# Shaping a nanobody against a winged helix-turn-helix regulator

One loop glutamate, met by three nanobody side chains at once, distinguishes the starting site on this target, a winged helix-turn-helix transcriptional regulator from a Phycisphaerales bacterium. All structures and binding effects described here are computed rather than measured.

Target sequence: MALDEVVALAKALSDENRIRILASLRNGERCVCQVIELLALAPSTTSKHLAILKQAGLVQSRKEGRWMHYRLTTSSGTSPAEEAIRWVIANLENDPRIVADDRQLDSILSVERAELCCRQREGRRCC

Starting nanobody: QVQLVESGGGSVQAGGSLRLSCAASGYTFSTATLAWFRQAPGKGDERVAVIYMSLRLTNYADSVKGRFTISQDNAKNTVYLQMNSLKPEDTALYYCASPDNADGGTSYTNWGQGTQVTVSS

Each step alters the baseline, the best design so far. Swapped residues always belong to the nanobody, and the partners they contact belong to the target.

## 1. Threonine 106 to asparagine

In CDR3, Thr106 hydrogen-bonds to the target's Asp106 and the backbone of Asp102. Asparagine comes out ahead in the prediction and joins the baseline. It gives up Asp106 but bonds to Asn27, Arg30 and Asp102 while resting against Leu105. Its amide, both donor and acceptor, probably suits this mixed polar patch.

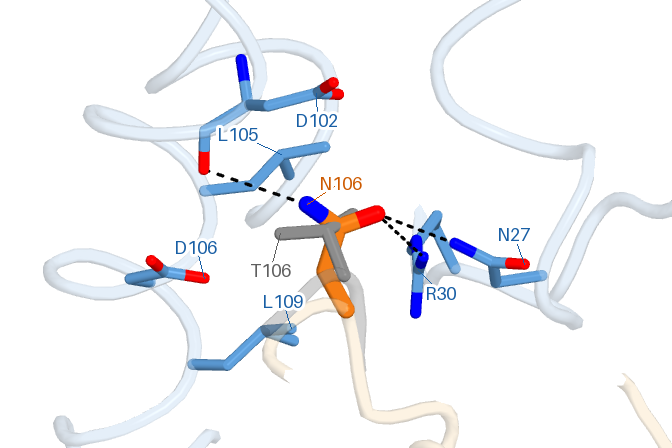
Threonine 106 (gray) to asparagine (orange), with target Asn27, Arg30, Asp102 and Leu105 in blue. Dashes in these pictures mark polar contacts in a single prediction; the discussion ignores those that don't recur across predictions.

## 2. Asparagine 59 to alanine

Asn59 of CDR2 hydrogen-bonds to target Glu93, the loop glutamate, and to the Ala90 backbone. The calculation disfavors alanine. Its methyl group keeps no lasting contact, so the missing bonds are the likely cost.

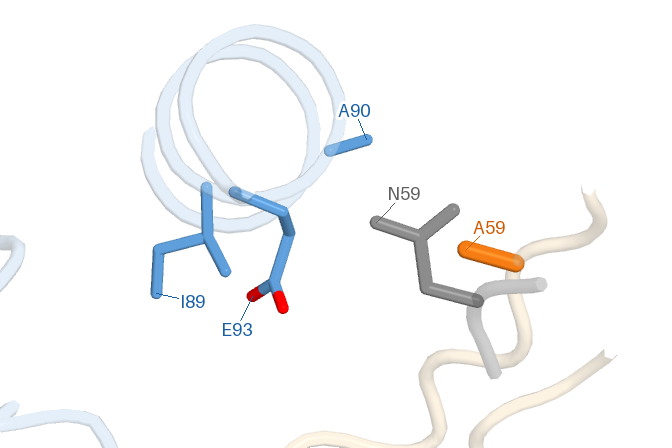
Asparagine 59 to alanine, beside target Ile89, Ala90 and Glu93.

## 3. Swaps at 53, 102, 106 and 108

This step changes methionine 53 to lysine in CDR2, with alanine 102 to lysine, asparagine 106 to threonine and tyrosine 108 to tryptophan in CDR3. Of the old residues, only Asn106 steadily engages the target, around Asn27 and Asp102.

The combination is inferior by the score. Thr106 regains target Asp106 but loses Asn27, Arg30 and Leu105, and the other three form no stable contacts. Reversing step 1 plausibly contributes, though the individual effects cannot be separated here.

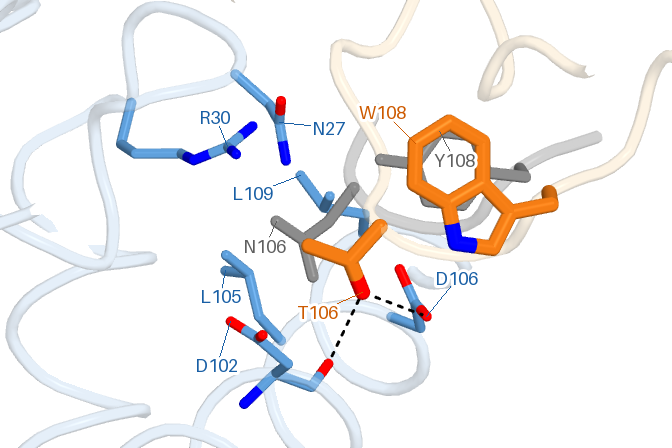
Asparagine 106 to threonine and tyrosine 108 to tryptophan, with target Asn27, Arg30, Asp102 and Asp106.

## 4. Proline 99 to threonine

Pro99 in CDR3 only grazes target Asn27. The swap is predicted to impair binding. Threonine touches Asn27 just as lightly, but nanobody Ser107 loses its hydrogen bond to target Asp106, suggesting that proline's rigid ring helps set the loop's shape.

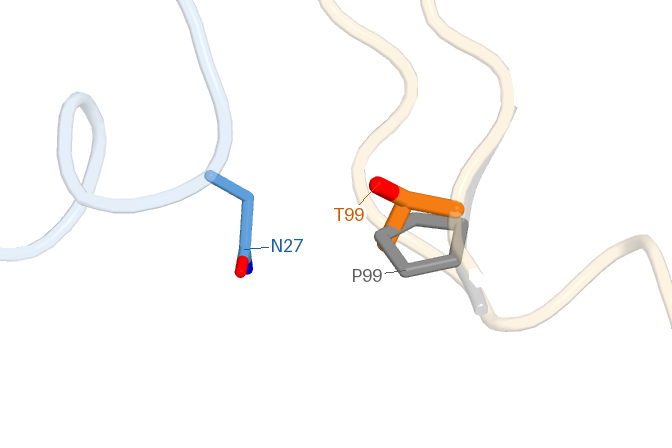
Proline 99 to threonine, near target Asn27.

## 5. Proline 99 to glutamine

A longer side chain now replaces the same proline at the edge of Asn27. This design comes out behind in the prediction. Glutamine lies more fully against Asn27, yet the bond from nanobody Ser107 disappears again. Loop geometry appears to matter more than the added contact.

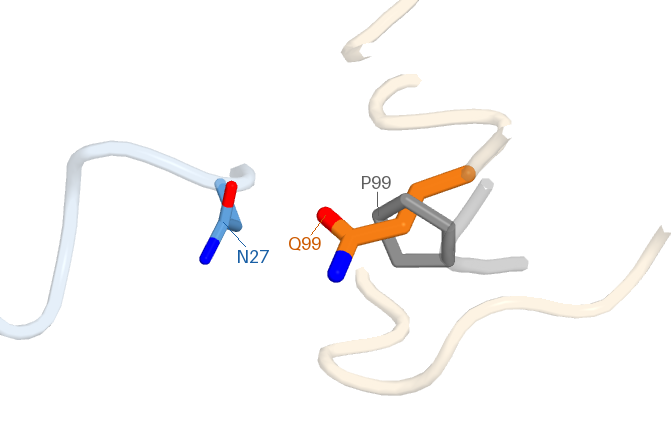
Proline 99 to glutamine, near target Asn27.

## 6. Asparagine 106 to isoleucine

Asn106, bonded to target Asn27, Arg30 and Asp102, gives way to a branched hydrocarbon. The change is predicted to be harmful. Isoleucine fits against Asn27, Asp102 and Leu105 without hydrogen bonding, probably leaving polar groups covered but unsatisfied.

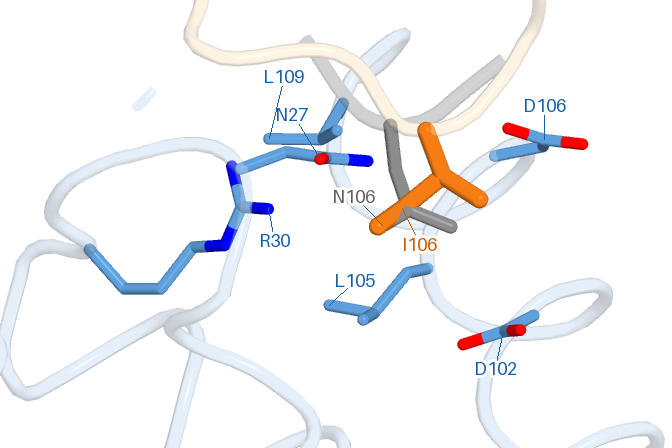
Asparagine 106 to isoleucine, among target Asn27, Arg30, Asp102 and Leu105.

## 7. Glycine 104 to aspartate

Gly104 in CDR3 uses its backbone to hydrogen-bond to target Arg30. Aspartate is strongly disfavored by the calculation, and the nanobody can no longer be placed reliably. With no contacts to inspect, one can only infer that the loop needs glycine's small size or backbone freedom, or tolerates the charge poorly.

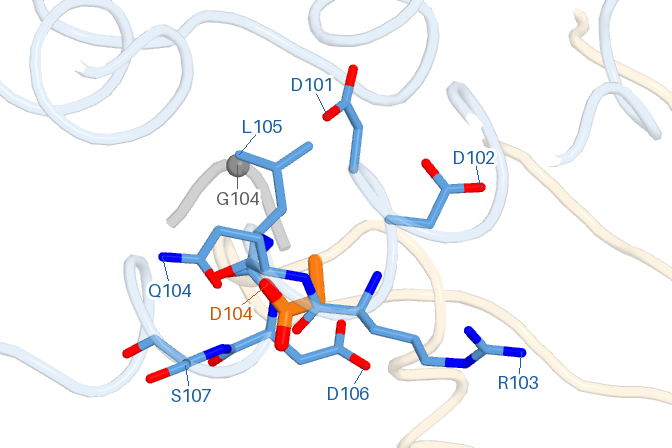
Glycine 104 to aspartate, overlaid on the earlier pose, with target residues Asp101 through Ser107.

## 8. Asparagine 106 to leucine

Leucine resembles Asn106 in shape, and takes its place among target Asn27, Arg30 and Asp102. The variant is far inferior by the score. It touches Arg26, Asn27, Asp102 and Leu105 but bonds to none. Packing again seems a poor substitute for the amide, although the contacts do not explain why the penalty exceeds isoleucine's.

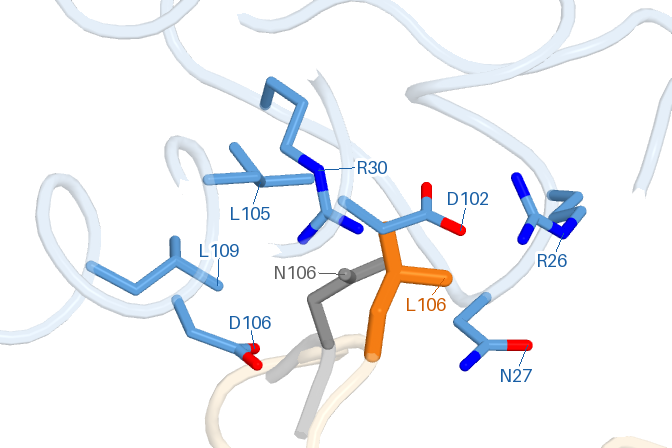
Asparagine 106 to leucine, among target Arg26, Asn27, Asp102 and Leu105.

## 9. Leucine 57 to aspartate

Leu57 of CDR2 rests on target Arg86 and Ile89. Aspartate is predicted to impair binding severely, and no trustworthy arrangement of the complex emerges. Despite the arginine's charge, this patch probably offers a greasy surface, formed by its hydrocarbon stem and the isoleucine, where a carboxylate is costly to bury.

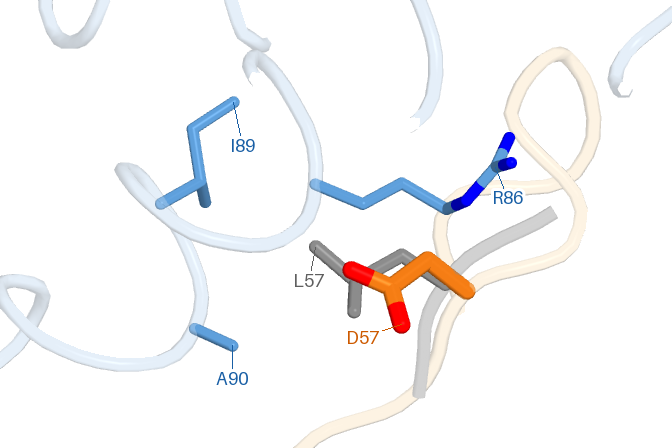
Leucine 57 to aspartate, overlaid on the earlier pose, with target Arg86, Ile89 and Ala90.

## 10. Asparagine 59 to histidine

An imidazole ring replaces the amide that links target Ala90 and Glu93. The prediction puts histidine behind the baseline. It leans on Glu93 but makes neither hydrogen bond, and nanobody Arg56 loses touch with target Gly77. The ring apparently recovers too little in exchange.

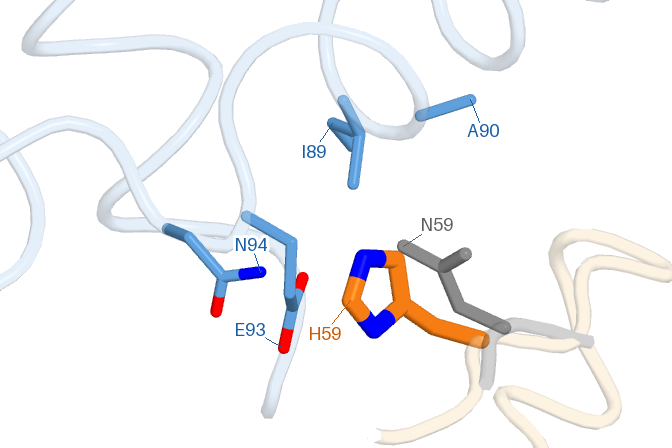
Asparagine 59 to histidine, beside target Ala90, Glu93 and Asn94.

## 11. Aspartate 103 to methionine

In the baseline, Asp103 of CDR3 merely brushes target Leu109. Methionine is predicted to improve binding greatly and is carried forward. It settles against Glu29 and His69, while nanobody Ala102 gains a backbone-to-backbone bond with Glu29 and nanobody Thr33 packs against Asn27. Removing a negative charge may let the loop approach Glu29, with the flexible nonpolar chain adding contact surface.

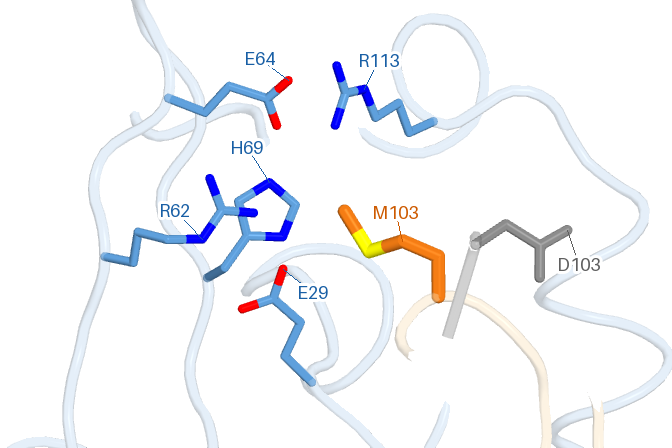
Aspartate 103 to methionine, with target Glu29, Arg62, Glu64 and His69.

## 12. Swaps at 54, 101, 102 and 103

Serine 54 to arginine in CDR2 accompanies asparagine 101 to glycine, alanine 102 to arginine and methionine 103 to tyrosine in CDR3. Beforehand, Ser54 skims target Thr74, Asn101 skims Asn27, Ala102 bonds to the Glu29 backbone, and Met103 lies against Glu29 and His69.

The set is superior by the score and becomes the baseline. Arg54 hydrogen-bonds to Thr74 and the Leu72 backbone and lies along Arg71. Arg102 adds a salt bridge to Glu29, Tyr103 bonds to Arg62 while retaining His69, and Gly101 remains marginal. The new polar contacts may outweigh placing positive charges near target Arg71 and Arg62, but no single swap can take the credit.

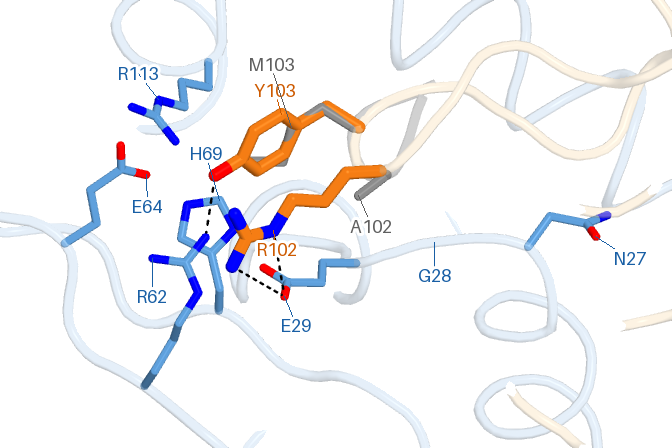
Methionine 103 to tyrosine and alanine 102 to arginine, with target Glu29, Arg62 and His69.

## 13. Asparagine 59 to tryptophan

Asn59 still bonds to target Ala90 and Glu93 when the largest side chain replaces it. The swap is predicted to be harmless but brings no clear gain, so asparagine stays. Tryptophan covers both partners, and the nanobody's framework Arg47 gains hydrogen bonds to Asn94 and the Glu93 backbone. These additions may repay the lost bonds in a way that alanine and histidine do not.

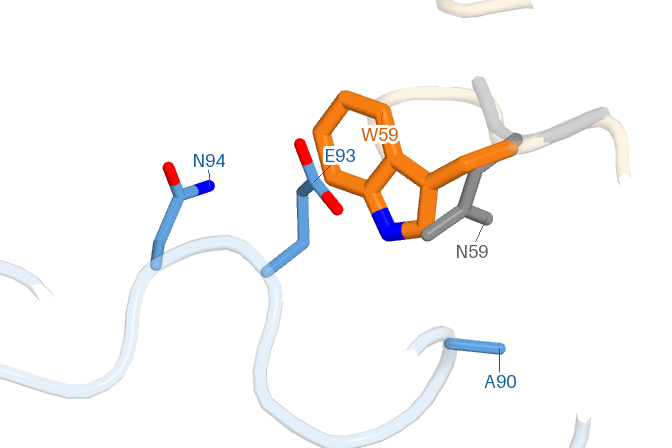
Asparagine 59 to tryptophan, beside target Ala90, Glu93 and Asn94.

## 14. Leucine 57 to glutamate

This step puts a longer acid where Leu57 meets target Arg86 and Ile89. It comes out far behind in the prediction, without a dependable model of the complex. The extra reach seemingly does nothing to relieve the mismatch between a charge and a nonpolar patch.

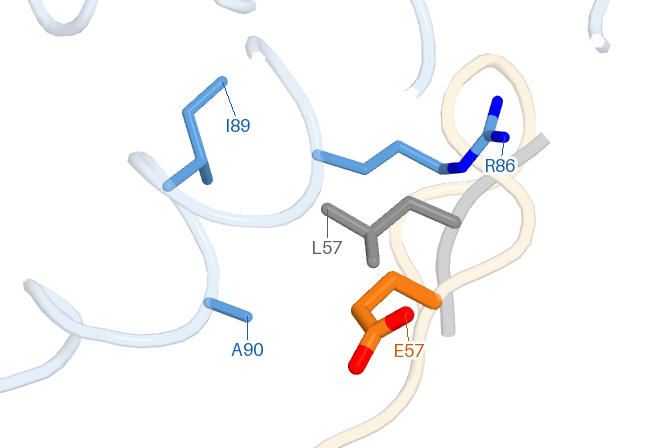
Leucine 57 to glutamate, with target Arg86, Ile89 and Ala90.

## 15. Leucine 57 to aspartate

The swap from step 9 recurs on the current baseline, where leucine still contacts Arg86 and Ile89. The calculation again disfavors it heavily. This time a modelled complex shows Asp57 touching Arg86 but not Ile89, while nanobody Tyr52 and Arg54 lose target Asn27 and Arg71 respectively. Leucine may therefore help seat much of CDR2.

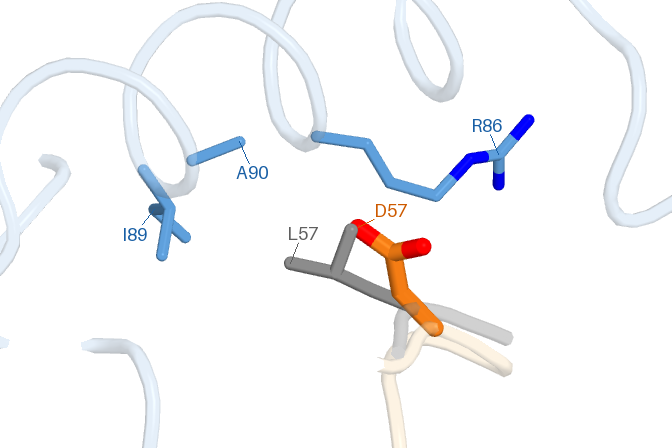
Leucine 57 to aspartate, beside target Arg86, Ile89 and Ala90.

## 16. Arginine 102 to lysine

Nanobody Arg102 holds target Glu29 through a backbone bond, packing and a salt bridge. Lysine is about level by the score, and arginine is retained. The backbone bond and packing survive, whereas the salt bridge goes, as does the bond from nanobody Arg54 to Thr74. Neither lost interaction seems essential.

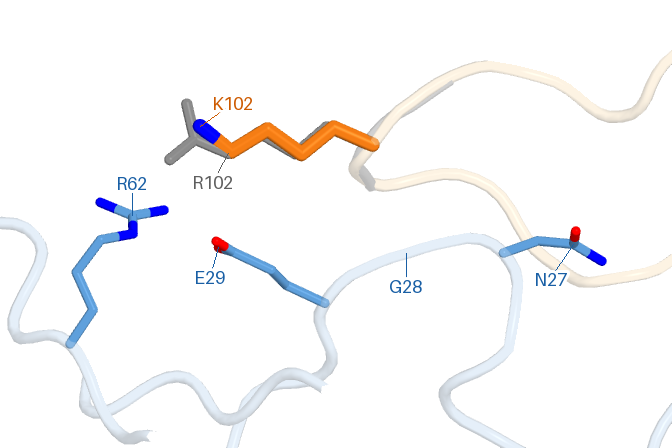
Arginine 102 to lysine, near target Glu29 and Arg62.

## 17. Swaps at 54, 57, 99 and 106

The changes are arginine 54 to glutamine, leucine 57 to proline, proline 99 to alanine and asparagine 106 to glycine. The old CDR2 pair contacts target Arg71, Leu72, Thr74, Arg86 and Ile89, and the CDR3 pair contacts Ser24, Arg26, Asn27, Arg30 and Asp102.

Together the swaps are predicted to be very harmful, and the nanobody's placement becomes uncertain. Removing contacts while altering the stiffness of both loops is a plausible cause, though blame cannot be apportioned.

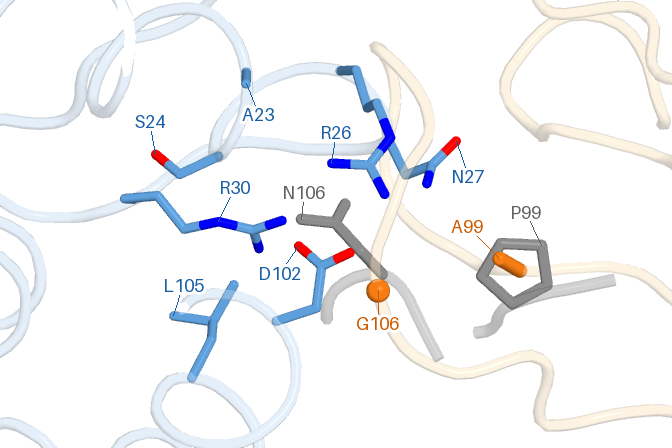
Asparagine 106 to glycine and proline 99 to alanine, overlaid on the earlier pose, with target Ser24, Asn27, Arg30 and Asp102.

## What the target asks of a binder

The best design is that of step 12, which builds on steps 1 and 11 and comes out far ahead of the start in the prediction. Its confidently modelled complex has Arg54, Gly101, Arg102, Tyr103 and Asn106 as the nanobody's new residues.

Final nanobody: QVQLVESGGGSVQAGGSLRLSCAASGYTFSTATLAWFRQAPGKGDERVAVIYMRLRLTNYADSVKGRFTISQDNAKNTVYLQMNSLKPEDTALYYCASPDGRYGGNSYTNWGQGTQVTVSS

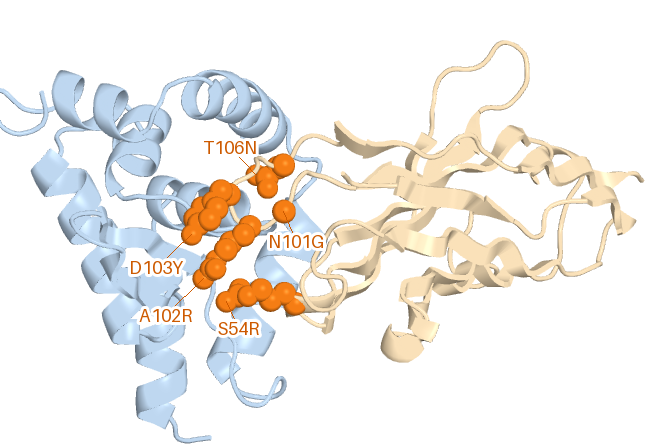
The final complex, with the target pale blue, the nanobody pale orange and the changed side chains as orange spheres.

In CDR2, the predictions favor a nonpolar leucine at 57 against target Arg86 and Ile89, and a residue at 59 that engages both Ala90 and Glu93, as asparagine and tryptophan do. Nanobody Arg47 and Tyr52 also hold Glu93, though neither is varied.

In CDR3, they favor proline at 99, glycine at 104 and a hydrogen-bonding amide at 106. Position 103 does well with a large, uncharged side chain against target His69, and arginine or lysine serves equally at 102 beside target Glu29. They disfavor acids at nanobody positions 57, 103 and 104, branched hydrocarbons at 106, and alanine or histidine at 59.